Scientist: The target is a bacterial DUF4242 domain-containing protein, with this sequence: MPRFIIERNIPQAGDWSDEEADDVTAKSEEVLANLPDVQWQLSYVVDDKLYCVYDAPDAESVNEHARRGGFPADKVSEVRRIIDPTSGGR

The starting nanobody, numbered sequentially along its chain, is: EVQLVESGGGLVQPGRSLTLSCAASGFTVSTYTVGWYRQAPGKQRELVAAIFVKILIYADSVKGRFTISRDNAKNSIYLQMNSLRPEDTALYYCAADDPGGGSFTYWGQGTQVTVSS

The predicted pose of the binder on its target:
Amino acid sequence: MPRFIIERNIPQAGDWSDEEADDVTAKSEEVLANLPDVQWQLSYVVDDKLYCVYDAPDAESVNEHARRGGFPADKVSEVRRIIDPTSGGR
Amino acid sequence: EVQLVESGGGLVQPGRSLTLSCAASGFTVSTYTVGWYRQAPGKQRELVAAIFVKILIYADSVKGRFTISRDNAKNSIYLQMNSLRPEDTALYYCAADDPGGGSFTYWGQGTQVTVSS
């Protein structure tokens, strides 16, 4: 299944309280309950931006999750390859 | 058709208060990120306040003085501006971000706020 990275510009996201982060999580999960082909893996929250990682059939499915949740989807990038310290072997 | 209509601007003295209103049509304010921006002459438009999901966002320069709110029954957004300062003088815009893909932001025409002795 294709993987996508979604950039979301959200001012002051890095200052969220635990309760505010929980509210955003709950909204995302509410939307995902009706989109079984869209799987949220994780999100990185930085100062004024989120980097969200989703598995989905296509970018339109990611955009539909964003539309239903009221989330920005300012840039959607399909992951072409994943590398880590183990991918090269030696 | 999405429309945003601001009202409530005017000339006020420093230290006084104003309430800005924004009537929205063509969408439901509860389902969009909504907010207020301002632009002074010769400056870039800047965020004043916004509502994202349940999170209230304020520029540092207005925290503690301004309050954003939303009335879903009236499909309207408000900005309560207290302890106004001359540096708050600007054209104030209501804005709504279309969620999902694309970078569509809907803007009102703006309402002028002038804080002067």

Colleague: All structures and binding effects here are computed predictions, not experimental findings.

Scientist: Take p.Phe52Leu with p.Ile57Phe, both in the binder's CDR2. Good idea or bad idea for binding?

Colleague: Bad idea; predicted binding drops sharply against the starting design, our reference. Binder Phe52 rests against target Ile10, Trp16 and Phe71, and binder Ile57 against target Gln12. The mutant cannot be placed reliably. Leucine may underfill the hydrophobic patch, or the new phenylalanine may crowd its surroundings, but the two effects cannot be separated.

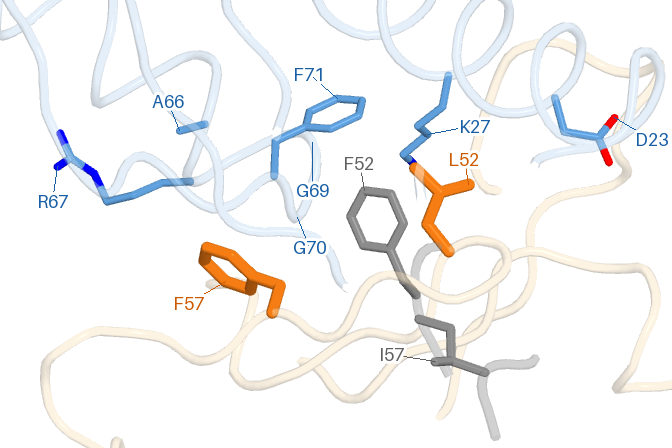
The p.Phe52Leu and p.Ile57Phe edits, with old side chains gray, new ones orange, and target residues including Lys27, Arg67 and Phe71 blue. Each close-up shows one of several predicted models, with close polar atoms joined by dashes; some don't hold up in repeat predictions, and the text doesn't count them.

Scientist: Does p.Gly100Glu, in CDR3, gain or lose affinity?

Colleague: It loses a great deal of predicted affinity. Binder Gly100 makes backbone-to-backbone hydrogen bonds with target Phe71 and Ala73, whereas the mutant has no convincing bound arrangement. Such a close approach probably leaves little room for a charged side chain.

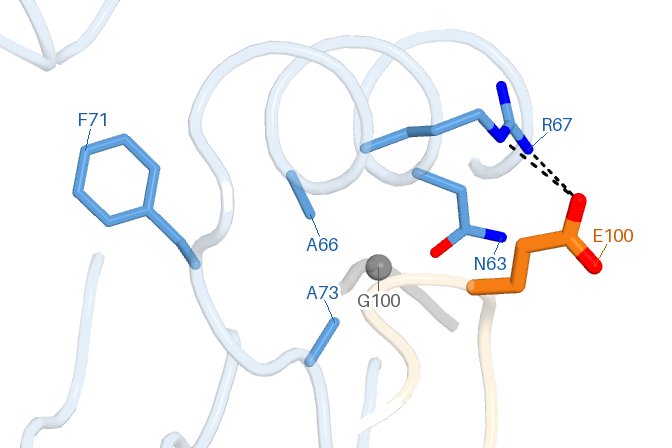
The p.Gly100Glu edit with target Asn63, Phe71 and Ala73.

Scientist: Is p.Ile55Tyr, in CDR2, an upgrade or a downgrade?

Colleague: A large predicted downgrade. Binder Ile55 lies against target Trp16 and Glu20. With tyrosine the binding geometry becomes uncertain, perhaps because its long, rigid ring needs more space than this site offers.

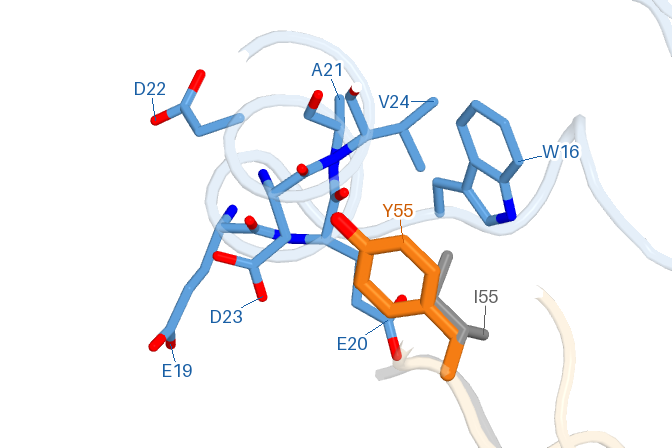
The p.Ile55Tyr mutant laid onto the reference pose, with target Trp16, Glu20 and Asp23.

Scientist: I'm deciding whether to order p.Leu56Thr, next along the loop. Does it bind better or worse?

Colleague: Much worse, by prediction. Binder Leu56 has no consistent target contact, yet the mutant lacks a dependable pose. The contacts don't explain this; possibly the β-branched threonine changes the shape of CDR2.

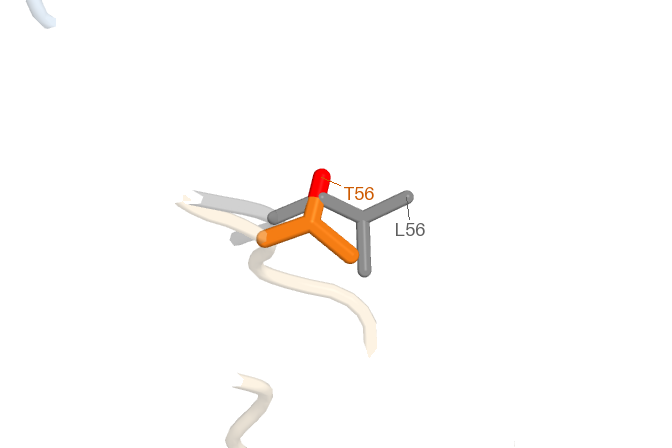
The p.Leu56Thr mutant laid onto the reference pose, with no target residue close enough to draw.

Scientist: What verdict would you give p.Pro99Gln, in CDR3?

Colleague: Strongly unfavourable; modelled binding goes down. Binder Pro99 sits against target Arg67 and Gly70, and no trustworthy contacts emerge for glutamine. Proline's ring restricts the backbone, so it may also hold the neighbouring glycine in position for hydrogen bonding.

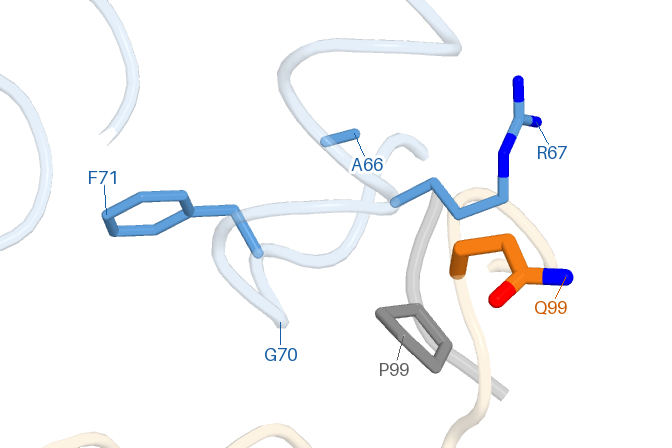
The p.Pro99Gln edit with target Ala66, Arg67, Gly70 and Phe71.

Scientist: Explain what p.Pro99Ser with p.Gly100Ser does to binding.

Colleague: The pair severely impairs predicted binding. The reference uses these positions to meet target Arg67 and Gly70 and to bond with the backbone of Phe71 and Ala73. The mutant's placement is unresolved. Serine is small, but it supplies neither proline's rigidity nor glycine's range of backbone angles, and either loss could matter.

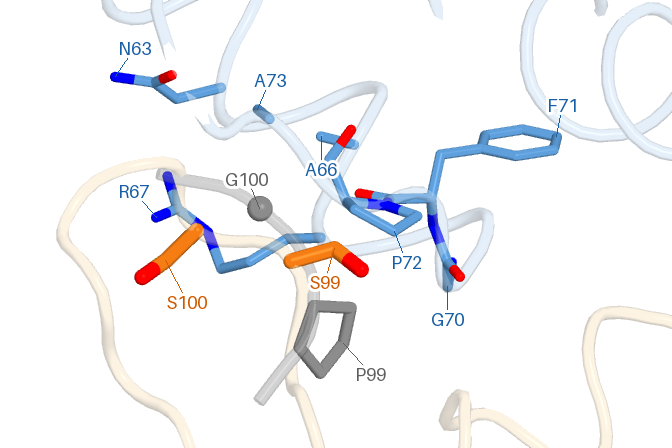
The p.Pro99Ser and p.Gly100Ser edits with target Arg67, Gly70, Phe71 and Ala73.

Scientist: How about p.Pro99Glu with p.Gly101Pro: good idea or bad?

Colleague: Bad; expected binding falls steeply. Besides Pro99's packing, the reference has a hydrogen bond from the backbone of binder Gly101 to target Asn63. The mutant yields no credible complex. Moving proline along the loop shifts its stiffness and removes the backbone NH at 101, though neither edit can be blamed alone.

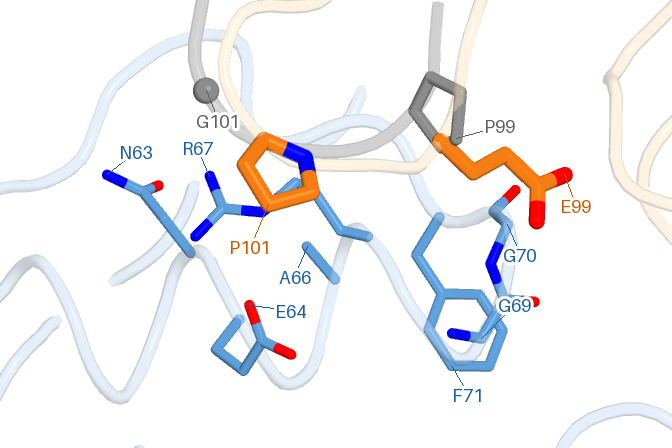
The p.Pro99Glu and p.Gly101Pro mutant laid onto the reference pose, with target Asn63, Arg67 and Gly70.

Scientist: Back in CDR2, does p.Phe52Ser alone gain or lose affinity?

Colleague: It is predicted to lose heavily. The ring that meets target Ile10, Trp16 and Phe71 is gone, and no clear binding mode remains. A small polar side chain presumably cannot cover that hydrophobic surface.

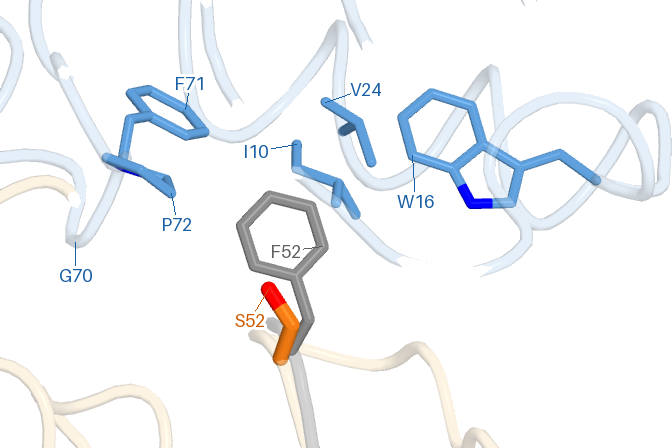
The p.Phe52Ser mutant laid onto the reference pose, with target Ile10, Trp16 and Phe71.

Scientist: Is p.Lys54Ser with p.Ile55Val, in the same loop, an upgrade or a downgrade?

Colleague: A predicted upgrade, and this mutant becomes the reference. Binder Lys54 only grazes target Asp23, whereas Ser54 hydrogen-bonds to it. Val55 keeps isoleucine's contact with target Glu20, though here it loses Trp16. Nearby, binder Phe52 gains target Val24 and Pro72, and binder Val53 gains target Phe71. Shorter side chains may let CDR2 settle closer, with a well-placed hydroxyl serving better than a loosely held positive charge. The credit belongs to the pair.

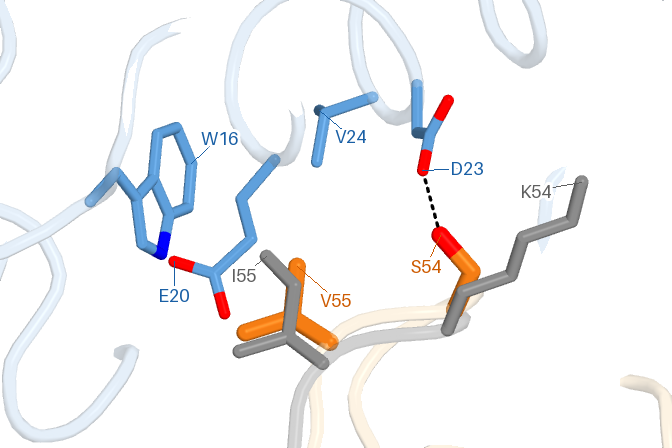
The p.Lys54Ser and p.Ile55Val edits with target Trp16, Glu20, Asp23 and Val24.

Scientist: If I order p.Thr31Asp, in CDR1, should I expect better or worse binding than this new reference?

Colleague: Neither; predicted binding is about the same, so Thr31 stays. It brushes target Arg67 and Gly70, while aspartate brushes only Gly70. Binder Ser103 also loses its contact with target Asp74. The added negative charge forms no evident salt bridge with Arg67.

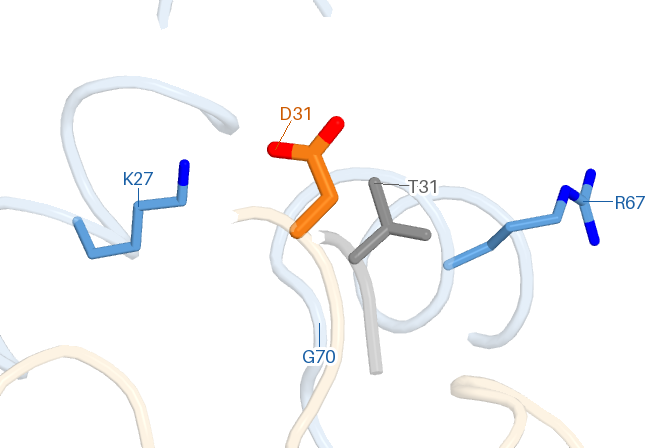
The p.Thr31Asp edit with target Lys27, Arg67 and Gly70.

Scientist: What is your verdict on p.Phe52Ile in CDR2 with p.Ser103Thr in CDR3?

Colleague: Very unfavourable for computed binding. Binder Phe52 now spans target Ile10, Trp16, Val24, Phe71 and Pro72, while binder Ser103 hydrogen-bonds to the backbone of target Ala73 and touches Asp74. The mutant's contacts cannot be assigned with confidence. Isoleucine is hydrophobic but lacks a broad, flat face, which may matter here, although the threonine could contribute too.

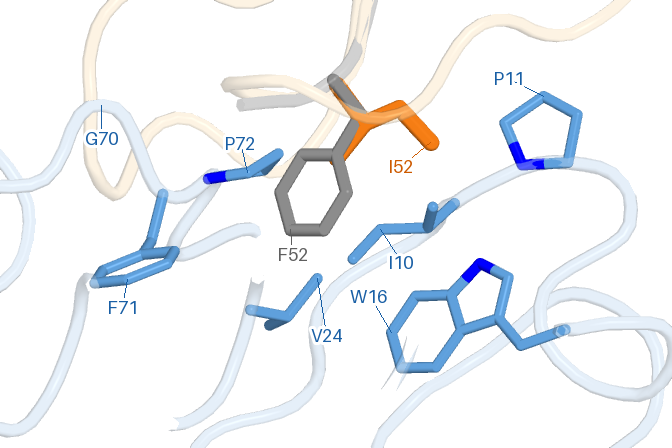
The p.Phe52Ile edit laid onto the reference pose, with target Ile10, Trp16, Val24 and Phe71.

Scientist: What does p.Phe52Gln with p.Gly100Lys do?

Colleague: It greatly impairs modelled binding. Binder Phe52 gives up the ring that covers the hydrophobic patch. Gly100, which in this reference lightly touches target residues including Asn63, Phe71 and Ala73, acquires a long, charged side chain. No reliable pose results, and the earlier single edits suggest that both positions are sensitive.

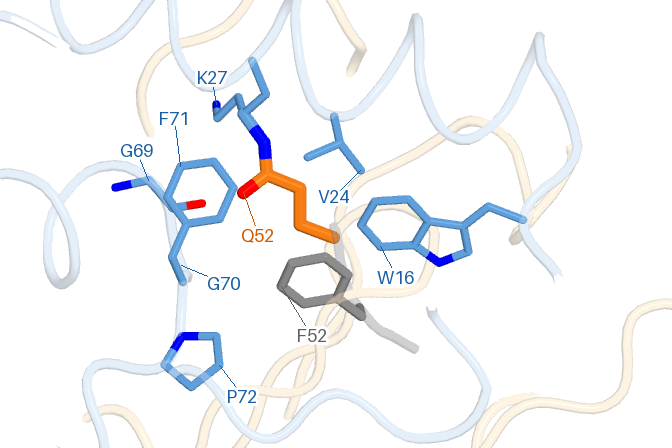
The p.Phe52Gln edit with target Trp16, Val24, Phe71 and Pro72.

Scientist: Is p.Pro99Leu with p.Gly100Val a good idea or a bad one?

Colleague: A bad one; predicted binding drops. Leucine trades proline's packing against target Arg67 and Gly70 for glancing contacts with Ala66, Arg67, Phe71 and Ala73. Valine settles against target Asn63, which glycine only skims. Elsewhere, binder Thr33 gains a hydrogen bond to the target's Gly70 backbone, and binder Val53 and Ser54 pack against target Val24 and Asp23, respectively, while binder Ser103 leaves target Asp74. The gains apparently do not make up for disturbing CDR3.

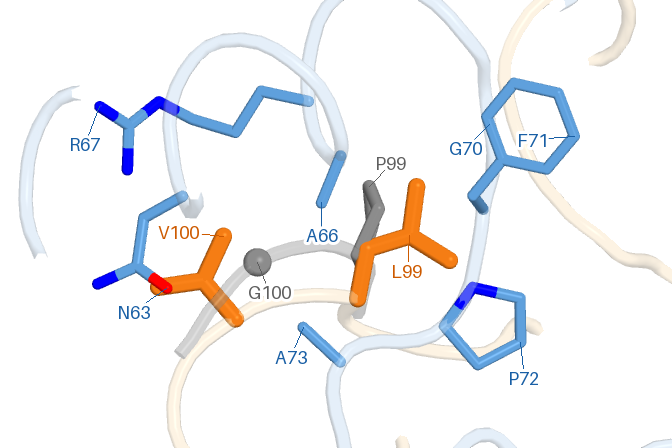
The p.Pro99Leu and p.Gly100Val edits with target Asn63, Arg67, Gly70 and Phe71.

Scientist: Does p.Ile57Asn, in CDR2, gain or lose affinity?

Colleague: The prediction is a large loss. Binder Ile57 lies against target Pro11 and Gln12. Asparagine keeps the Gln12 contact but swaps the packing against Pro11 for a hydrogen bond to its backbone. Nonpolar cover seems more valuable here, perhaps because an amide must give up bonds to water to make that new bond.

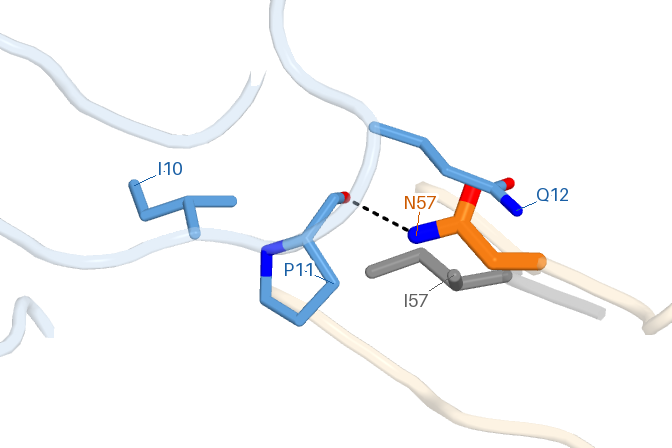
The p.Ile57Asn edit with target Ile10, Pro11 and Gln12.

Scientist: And p.Gly101Ile, in CDR3: upgrade or downgrade?

Colleague: An upgrade in predicted binding, so it joins Ser54 and Val55 in the reference. Binder Ile101 retains glycine's backbone hydrogen bond to target Asn63 and adds packing against Asn63 and Val76. That extra buried surface probably outweighs the lost contact between binder Ser103 and target Asp74.

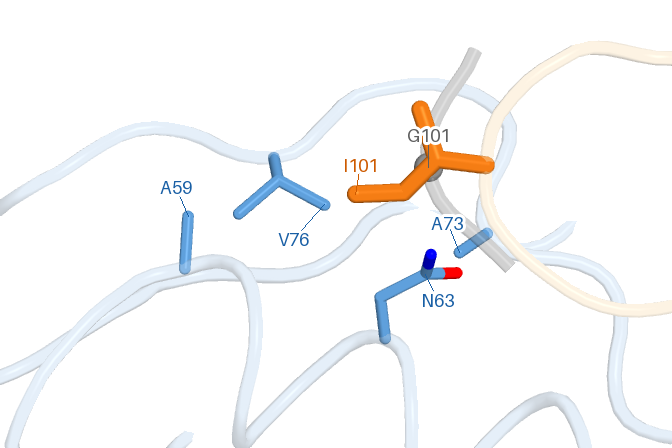
The p.Gly101Ile edit with target Ala59, Asn63, Ala73 and Val76.

Scientist: I'm considering p.Phe104Lys, further along CDR3. Does it bind better or worse?

Colleague: Better; predicted binding improves, and the reference takes on this edit too. Neither phenylalanine nor lysine contacts the target consistently, so the contacts offer no explanation. An effect on loop shape or overall charge is possible, but speculative.

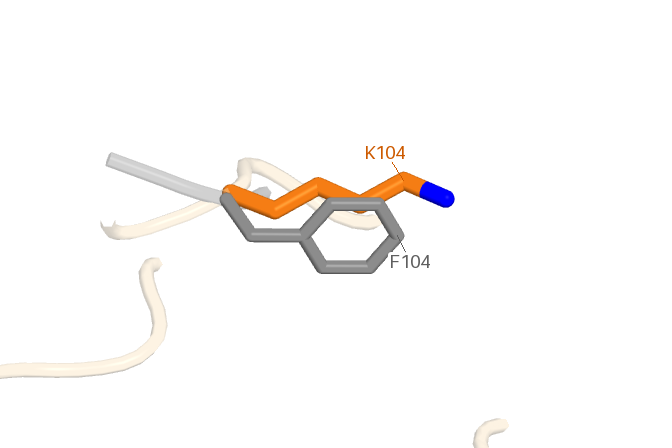
The p.Phe104Lys edit, with no target residue near enough to show.

Scientist: What verdict does p.Thr31Gln with p.Pro99Leu get?

Colleague: Highly unfavourable; expected binding goes down. Binder Gln31 skims target Lys27 and Gly69 as well as the Gly70 that threonine reaches. Leu99 keeps target Arg67 but loses Gly70. Binder Thr33 gains a hydrogen bond to that glycine's backbone, and binder Ser54 packs against target Asp23. However, binder Gly100 loses its backbone bond to target Phe71, and binder Val53 and Ile57 lose their packing with target Phe71 and Gln12, respectively. The pair seems to unsettle both CDR2 and CDR3.

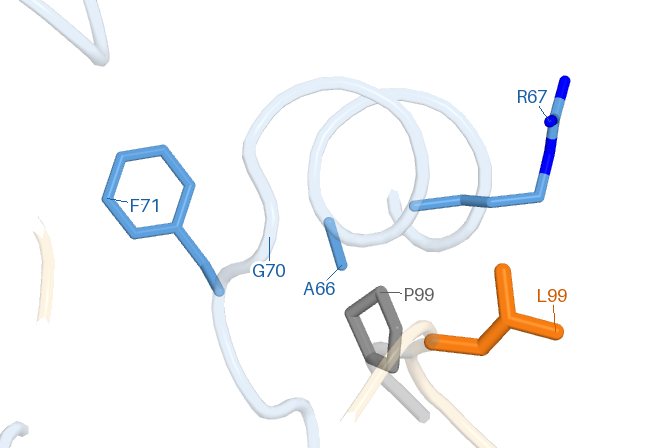
The p.Pro99Leu edit of the double mutant, with target Ala66, Arg67, Gly70 and Phe71.

Scientist: Explain what p.Pro99Leu does by itself.

Colleague: It severely impairs predicted binding. Proline's packing against target Arg67 and Gly70 gives way to a faint touch on Ala73. Binder Ser54 again packs against target Asp23, but binder Gly100 again loses its bond to target Phe71. Leucine is thus enough to do the damage, supporting the idea that proline positions the adjacent backbone.

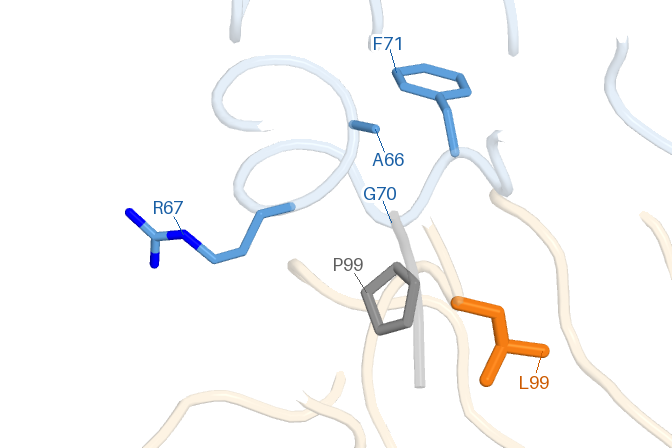
The single p.Pro99Leu edit with target Ala66, Arg67, Gly70 and Phe71.

Scientist: Is p.Tyr58Leu, in CDR2, a good idea or a bad one?

Colleague: Neither, really. Modelled binding holds steady, and the reference keeps Tyr58. Both residues hydrogen-bond to target Gln12 through their backbone, which probably explains why the side chain can change.

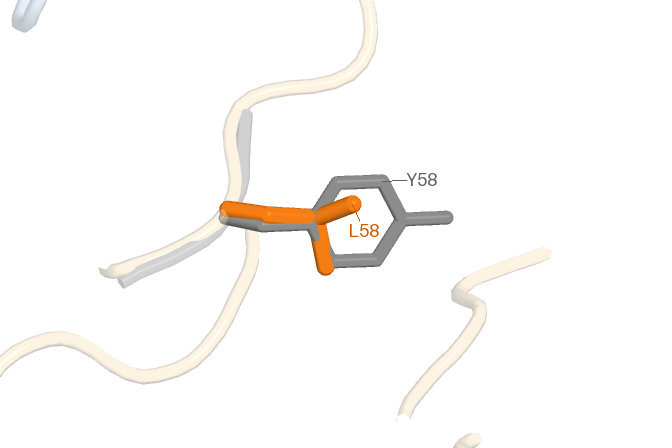
The p.Tyr58Leu edit, with no target residue close enough to draw.

Scientist: Which design comes out best overall?

Colleague: The one carrying p.Lys54Ser, p.Ile55Val, p.Gly101Ile and p.Phe104Lys. It is predicted to bind far better than the start, with moderate confidence in its modelled interface. Its sequence is: EVQLVESGGGLVQPGRSLTLSCAASGFTVSTYTVGWYRQAPGKQRELVAAIFVSVLIYADSVKGRFTISRDNAKNSIYLQMNSLRPEDTALYYCAADDPGIGSKTYWGQGTQVTVSS

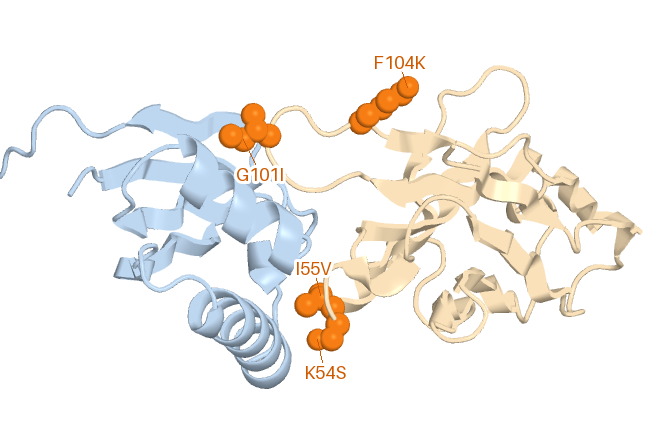
The whole final complex, with the target pale blue, the binder pale orange and side chains that differ from the start as orange spheres.

Scientist: So what does this target want from a binder?

Colleague: In CDR2, the predictions favour aromatic Phe52 over target Ile10, Trp16, Val24 and Phe71, with binder Val53 beside it against target Lys27 and Phe71. They favour a compact pair next: Ser54 bonding to target Asp23, and Val55 meeting target Glu20 and, in the final model, Trp16. Nonpolar Ile57 and framework Leu47 cover target Pro11, while position 58 contributes through its backbone.

In CDR3, they favour rigid Pro99 against target Arg67 and Gly70, Gly100 bonding to the backbone of target Phe71, and hydrophobic Ile101 reaching target Asn63 and Val76. Binder Leu56 is preferred to threonine, and Lys104 to phenylalanine, for reasons the contacts leave open.

The predictions argue against replacing binder Phe52, Pro99 or Gly100, putting a bulky ring at 55, or trading nonpolar packing at 57 for a hydrogen bond.